# Side-chain swaps in a minibinder against a histidine phosphatase family protein

The target was a histidine phosphatase family protein from Gammaproteobacteria.

Target sequence: MSSTGKLILIRHGETHANINQVWHGCTDTELTELGLQQAMLLGEYFHNYLAEPYVIYSSPLQRARLTAERIAATNGIEVRTDPRLMEFSAGDYEGKSFEELRNELGFIQAVLDNEHHRAPGGETRHEVTQRFVTAVEEYRGRHPGEHLVVVAHGLAIAFALAHWIDRDNTKWVNYRMNNTSVSEICLANVEIKFLNRTDHLQSVE

Starting binder sequence: SLHFDYTPEFGDRLMGELARLKEEDPEEFLRQVFAADDQSDADKDRAADEDAREALYRRLQGALNDFMNQIF

Predicted complex (target, then binder):
Amino acid sequence: MSSTGKLILIRHGETHANINQVWHGCTDTELTELGLQQAMLLGEYFHNYLAEPYVIYSSPLQRARLTAERIAATNGIEVRTDPRLMEFSAGDYEGKSFEELRNELGFIQAVLDNEHHRAPGGETRHEVTQRFVTAVEEYRGRHPGEHLVVVAHGLAIAFALAHWIDRDNTKWVNYRMNNTSVSEICLANVEIKFLNRTDHLQSVE
Amino acid sequence: SLHFDYTPEFGDRLMGELARLKEEDPEEFLRQVFAADDQSDADKDRAADEDAREALYRRLQGALNDFMNQIF
Repeated sequence: MSSTGKLILIRHGETHANINQVWHGCTDTELTELGLQQAMLLGEYFHNYLAEPYVIYSSPLQRARLTAERIAATNGIEVRTDPRLMEFSAGDYEGKSFEELRNELGFIQAVLDNEHHRAPGGETRHEVTQRFVTAVEEYRGRHPGEHLVVVAHGLAIAFALAHWIDRDNTKWVNYRMNNTSVSEICLANVEIKFLNRTDHLQSVE
Repeated sequence: SLHFDYTPEFGDRLMGELARLKEEDPEEFLRQVFAADDQSDADKDRAADEDAREALYRRLQGALNDFMNQIF
């Protein structure tokens, strides 16, 4: 494993699904005006945050890709997309409110209790963890000595952190991140440097 | 699992405890919010103050929604 490269995990900017409290998963929803502003401030933050070389990988879903592109444009870096970084697909349940998923379908409780639970047409927590972790570990081998910036989604990142940090995939609820938050991880020694940093947002209402 | 005395004072104490749990033990926070919702259903015919019960339910849903927005 690279002993010098950081892993930087970023949750995409605000979407209308976030405002409406709806599970969109792999449904390709748009950033709000505030989400675009968050991404712009994040890109400016990155100008002074990392002086050393880095590469950017992003989920292809537009909310993540557009967030990554603001970092890339401001800092002269290319964005590489990888579908293995996409959010946890809830299949036929996408578009439903969190309230319906909890109260009528029992889906939230089922995901908490069983890593192999699947909505019709969707993924399991296990499958999302496997594809996300595999992708990031592949990037680390491909880019030794460079920092990795990964722009993705709240659940997928939380699952991966539970895998790496806790070796216990039930611990994903411990990893809460605001839109465009920055989290810095050292995978070589299995250490969180910080989680959920949003200093770049101090000027936004 | 607990008998809830649906008063504004009880609601304030419960929400304060949940706010602490959200930061210290998020898994337990979620279990207690789900349990409080189930208890609310069980108490519909027994609550002395149904408006207070409904107000607490809405506060619990708000806390859950805020938590879920930090992940989803």

All structures and effects on binding described here were predicted by computation, not measured.

## The binder's C-terminal end and helix 2

The first mutant combined asparagine 65 to serine with glutamine 70 to aspartate, both in helix 3, and probably made no difference to predicted binding. Ser65 lost a hydrogen bond to target Gln21. Asp70 lost one to target Asn178 but gained a salt bridge with target Arg176. Gains and losses may have cancelled, and the starting design remained the parent, the best design so far and the basis for the next mutant.

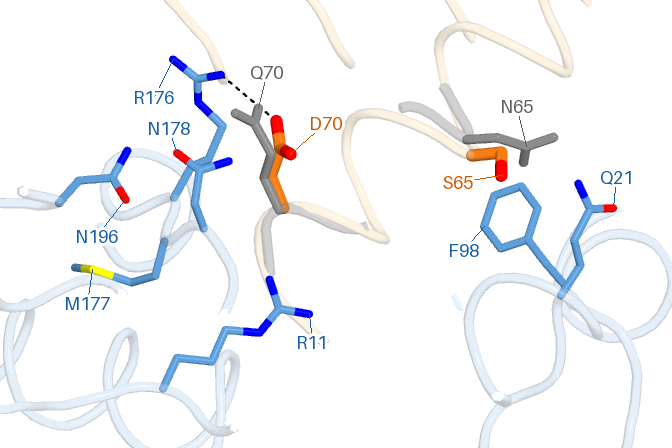
Asparagine 65 to serine and glutamine 70 to aspartate near target Gln21, Arg176 and Asn178, with old side chains gray, new ones orange and target residues blue. Throughout, dashed lines are the polar contacts of just the one model drawn; some don't hold up in repeat predictions, and the text doesn't count them.

If I had to sum up the prediction for isoleucine 71 to phenylalanine in a word, it'd be better. At the end of helix 3, isoleucine had rested against target Leu155, Trp172, Val173 and Arg176. The ring kept these partners and also reached target Ala158 and Tyr175, suggesting that it filled a largely hydrophobic pocket more completely. This mutant became the parent.

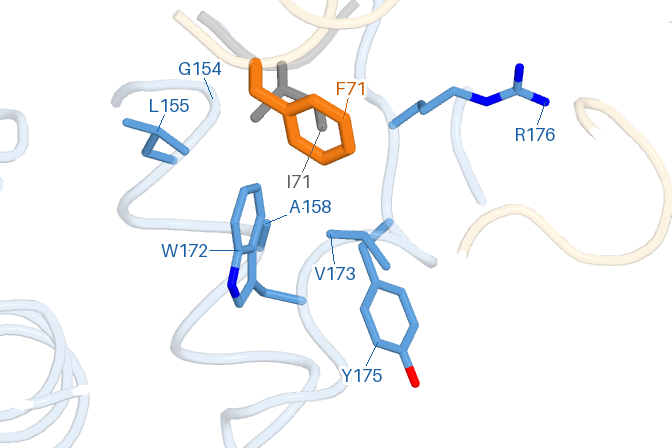
Isoleucine 71 to phenylalanine among target Leu155, Ala158, Trp172 and Tyr175.

Pairing phenylalanine 34 to isoleucine with phenylalanine 72 to valine was predicted to leave the binder better able to bind. In helix 2, Ile34 stayed against target Arg102 and exchanged target Leu112 for Ile108 and Gln109, while binder Arg31 picked up target Leu112 and a salt bridge to Asp113. The terminal Val72 still met target Trp23, Phe98 and Leu155, though a backbone hydrogen bond to His24 was lost. Smaller hydrophobic groups may have let the binder settle more comfortably, but neither swap was tested alone. Both were carried forward.

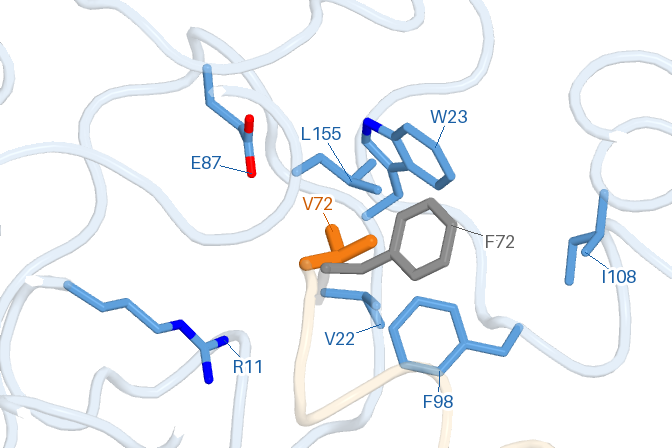
Phenylalanine 72 to valine beside target Trp23, Phe98 and Leu155.

Our calculations indicated that aspartate 38 to asparagine, in helix 2, was neutral toward complex formation. Neither residue held a lasting contact with the target, which probably explains why removing the charge mattered little in this parent. The swap was not kept.

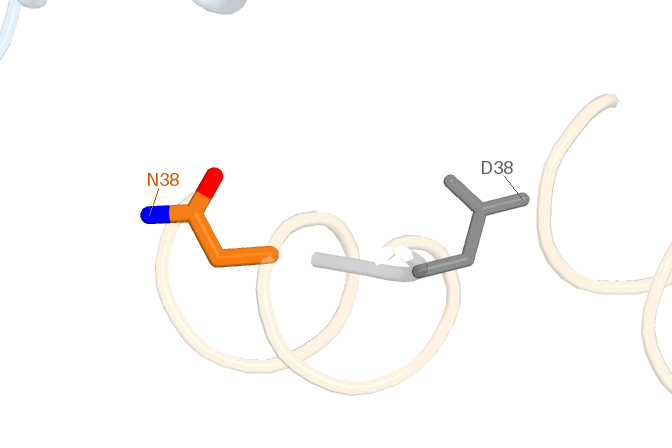
Aspartate 38 to asparagine, with the old binder overlaid on the new pose and no target residue near enough to draw.

## Where helices 2 and 3 meet target Arg102 and Arg176

Isoleucine 34 to valine with glutamine 61 to arginine probably left modelled binding unchanged. Val34 reached the same target residues as isoleucine. In helix 3, Arg61 stayed against target Glu99 but lost the hydrogen bond to target Arg102, and binder Tyr57 also let go of that arginine. These contacts seemed dispensable here, and the parent stayed.

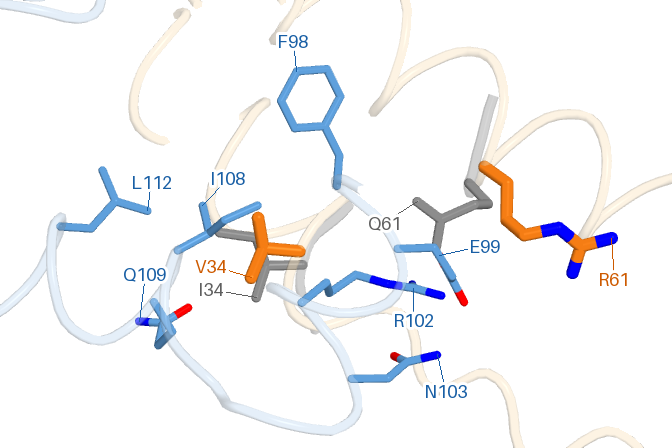
Isoleucine 34 to valine and glutamine 61 to arginine near target Glu99, Arg102, Ile108 and Gln109.

In a word, the prediction for phenylalanine 67 to valine was worse. The helix 3 ring had lain against target Arg176, whereas valine found no stable partner. Arginine offers an aromatic ring both a flat charged group and a hydrocarbon stem, and valine was presumably too short to use either. Phe67 was retained.

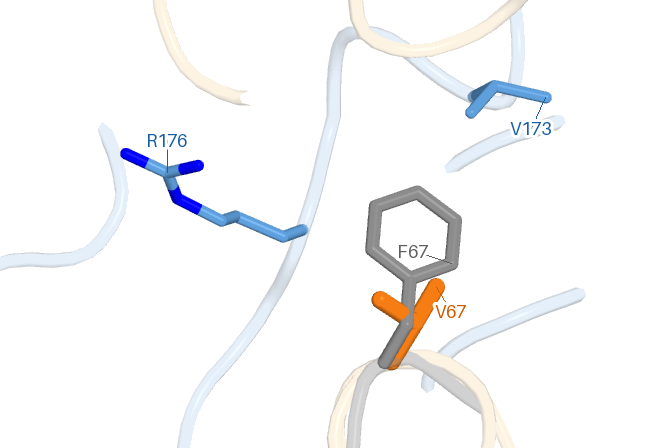
Phenylalanine 67 to valine beside target Val173 and Arg176.

The asparagine 65 to tyrosine mutant was computed to be about as able to bind as the parent. Asn65 had hydrogen-bonded to target Gln21 and touched Phe98, while tyrosine lay against target Phe98, Glu99 and Arg102. New packing apparently offset the lost polar contact, and the parent was unchanged.

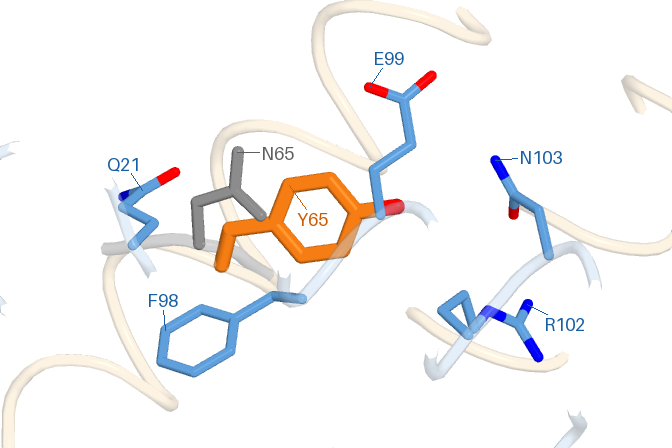
Asparagine 65 to tyrosine near target Gln21, Phe98, Glu99 and Arg102.

The calculations indicated that isoleucine 34 to leucine with glutamine 70 to serine neither favored nor disfavored the complex. Leu34 kept isoleucine's partners, suggesting that this site accepted several aliphatic shapes. Ser70 lost the hydrogen bond to target Asn178 but kept the one to target Met177, a backbone link that needs no particular side chain. Neither swap was adopted.

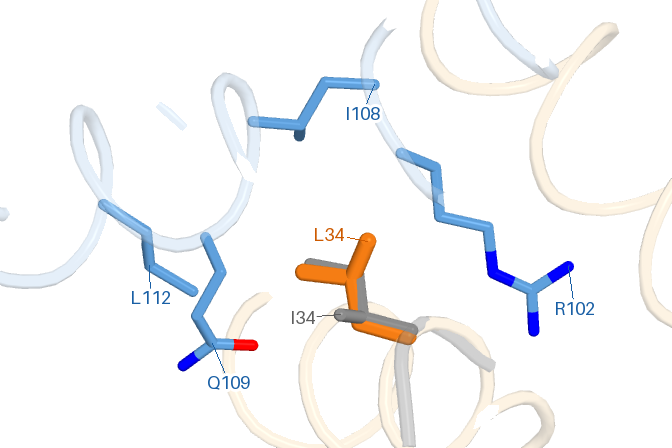
Isoleucine 34 to leucine beside target Arg102, Ile108 and Gln109.

Phenylalanine 71 to valine probably impaired binding, according to the model. Valine kept target Leu155 and Arg176 but no longer reached Ala158, Trp172, Val173 or Tyr175, and a backbone hydrogen bond to target Gly154 disappeared. Together with the earlier isoleucine comparison, this suggested that the pocket rewarded a large hydrophobic group. Phe71 stayed.

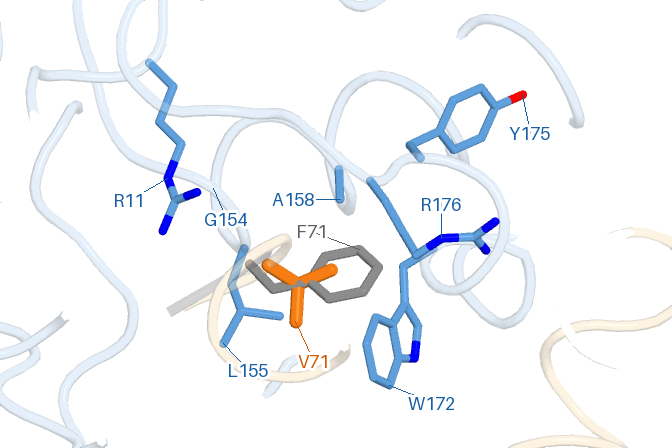
Phenylalanine 71 to valine among target Leu155, Ala158, Trp172 and Tyr175.

My one-word summary of the prediction for aspartate 37 to glycine would be better. In the parent, this helix 2 aspartate had no persistent target contact, and glycine only grazed target Arg102. The gains appeared nearby, where binder Asp38 formed a salt bridge with target Arg102 and binder Asp41 hydrogen-bonded to target Asn103. Glycine usually destabilizes a helix, but removing a side chain here may have given its neighbors better access. This mutant became the parent.

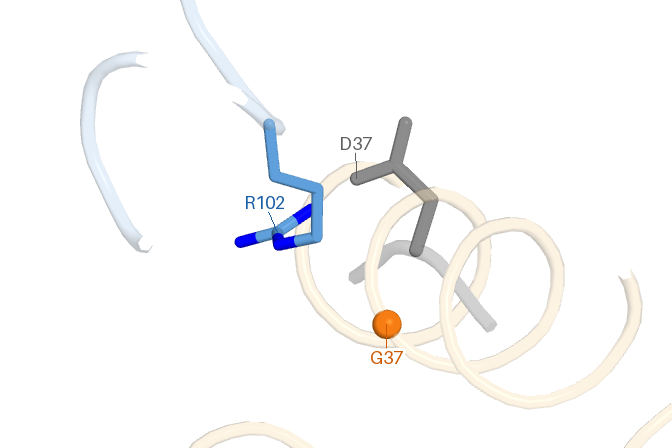
Aspartate 37 to glycine beside target Arg102.

Glutamate 23 to glutamine with glycine 37 to leucine was expected to leave the binder just as able to bind. In helix 1, Gln23 lost the salt bridge to target Arg176, while Leu37 made fuller contact with target Arg102. One may have compensated for the other, or both may have mattered little. The parent kept Glu23 and Gly37.

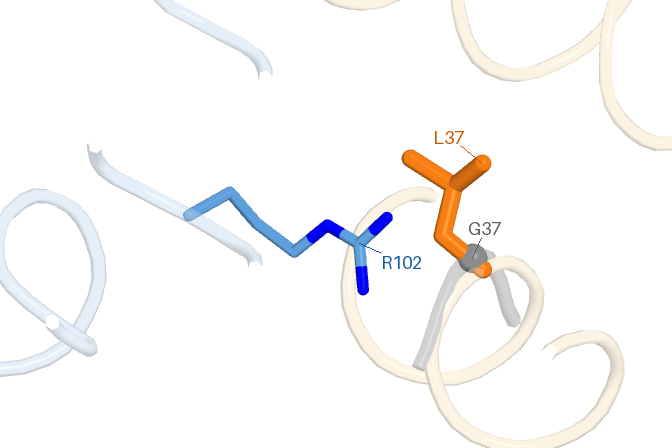
Glycine 37 to leucine beside target Arg102.

## The site around target Arg11 and Leu155

Our calculations indicated that asparagine 69 to tryptophan with valine 72 to histidine strongly disfavored complex formation. Trp69 leaned on target Asn18 instead of hydrogen-bonding to its backbone, and binder Gln70 lost its bond to target Asn178. Yet His72 kept valine's partners and added backbone hydrogen bonds to target Arg11 and Asn18, so the contacts did not readily explain so large a drop. Crowding or burial of the polar histidine was possible, but neither swap could be singled out. Both were discarded.

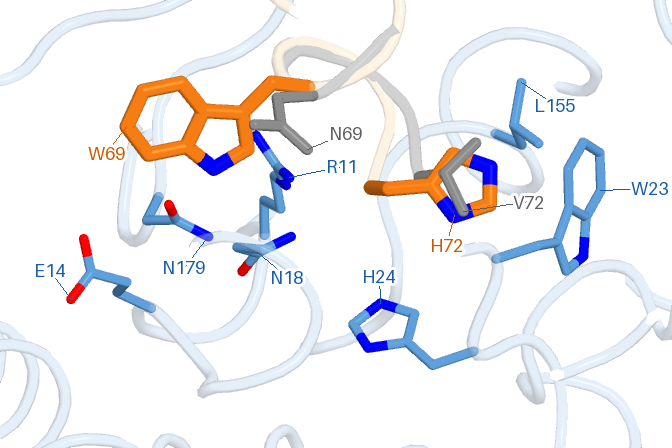
Asparagine 69 to tryptophan and valine 72 to histidine near target Arg11, Asn18, Trp23 and His24.

Aspartate 38 to asparagine with phenylalanine 71 to glutamine probably impaired binding severely, as modelled. The binder could not be placed reliably, so no new contacts could be read. A polar amide in Phe71's hydrophobic pocket was the likelier cause. However, although the swap at 38 had been neutral earlier, it now removed a salt bridge to target Arg102 and could have contributed. The parent was retained.

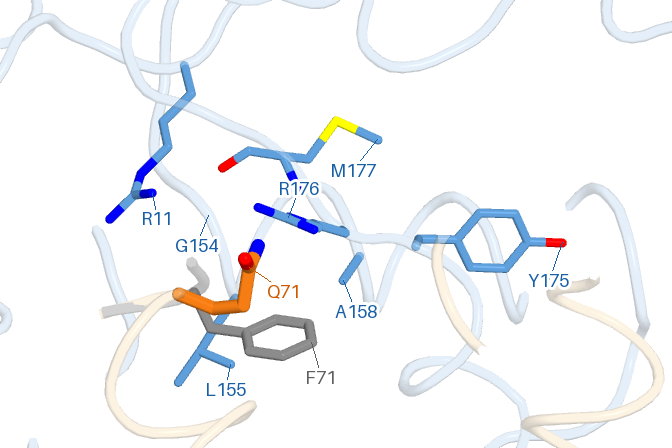
Phenylalanine 71 to glutamine with target Leu155, Ala158, Tyr175 and Arg176.

## Helix 2 against target Leu112 and Val173

Summed up briefly, the prediction for leucine 30 to glycine was far worse. Leucine had nestled against target Leu112 and Trp172, whereas glycine held on to nothing, and neighboring binder Arg31 lost target Leu112 and Asp113. The swap likely emptied a hydrophobic patch and may also have loosened the helix. Leu30 stayed.

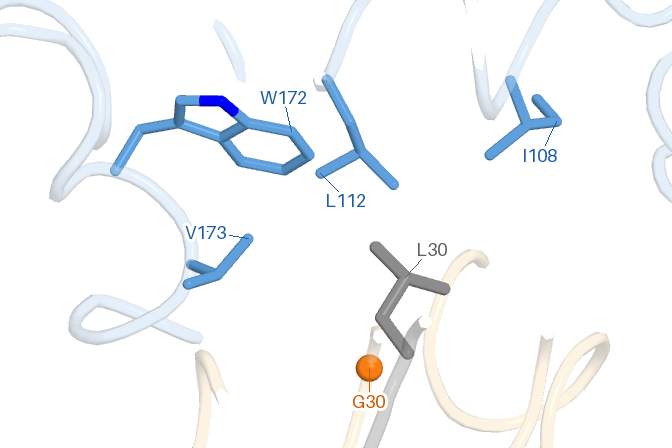
Leucine 30 to glycine near target Leu112, Trp172 and Val173.

The proline 26 to tyrosine mutant was predicted to be far less able to bind. Pro26, early in helix 2, had sat against target Val173. Tyrosine made no lasting contact, the binder shifted on the target, and binder Leu30 lost both its partners. The compact proline may have helped seat the helix in a way the bulky ring could not, and it was retained.

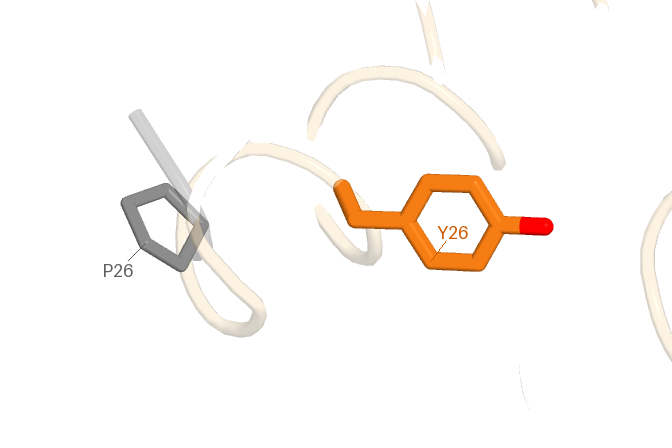
Proline 26 to tyrosine, with the old binder overlaid on the new pose and no target residue within drawing range.

The calculations indicated that leucine 30 to threonine disfavored complex formation, though less severely than glycine had. Threonine also failed to hold target Leu112 and Trp172, and binder Arg31 again lost its contacts. Both results pointed to a need for hydrophobic reach at position 30, so the parent kept leucine.

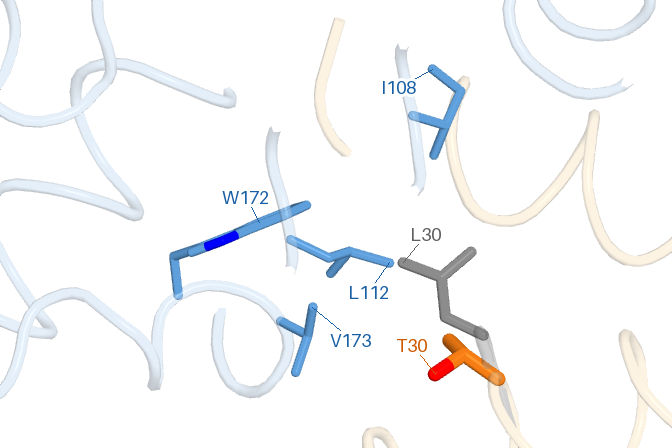
Leucine 30 to threonine near target Ile108, Leu112 and Trp172.

## Helix 3 beside target Phe98

Leucine 64 to tyrosine probably made no difference to predicted binding. Tyrosine kept leucine's contact with target Arg102, added target Phe98 and Ile108, and hydrogen-bonded to the Phe98 backbone. Elsewhere, binder Leu30 lost target Trp172 and binder Asp41 lost target Asn103, which may have offset the local gains. The swap was not adopted.

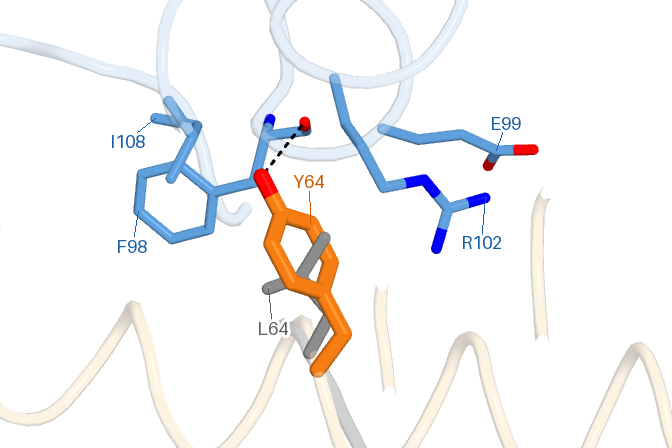
Leucine 64 to tyrosine among target Phe98, Arg102 and Ile108.

## The interface as a whole

The best design carried phenylalanine 34 to isoleucine, aspartate 37 to glycine, isoleucine 71 to phenylalanine and phenylalanine 72 to valine. Its predicted binding was far better than that of the starting design, and its interface was modelled with confidence.

Final binder sequence: SLHFDYTPEFGDRLMGELARLKEEDPEEFLRQVIAAGDQSDADKDRAADEDAREALYRRLQGALNDFMNQFV

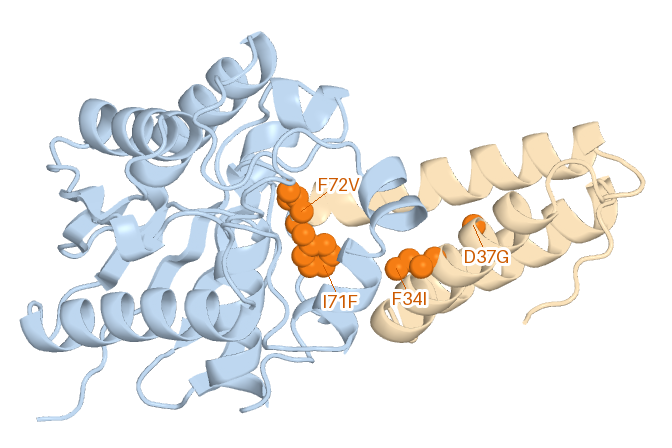
The whole final complex, with the target pale blue, the binder pale orange and side chains that differ from the start as orange spheres.

The predictions favored a binder anchored by hydrophobic contacts in two regions. At the C-terminal end, they preferred a large aromatic residue at 71 for the pocket lined by target Leu155, Ala158, Trp172 and Tyr175, and a ring at 67 against target Arg176. Valine sufficed at 72. In helix 2, they favored compact Pro26 against target Val173 and a long hydrophobic side chain at 30 against target Leu112.

Around target Arg102, the predictions were more permissive. Binder position 34 accepted isoleucine, valine or leucine in the combinations tried, and glycine was preferred to aspartate at 37, apparently to the benefit of binder Asp38 and Asp41. Mutants with swaps at 23, 61, 64, 65 and 70 left predicted binding about the same, even when they added contacts.

The changes to avoid, by these predictions, were small or polar residues at 30 and 71, a short side chain at 67, a bulky ring at 26, and tryptophan at 69 combined with histidine at 72.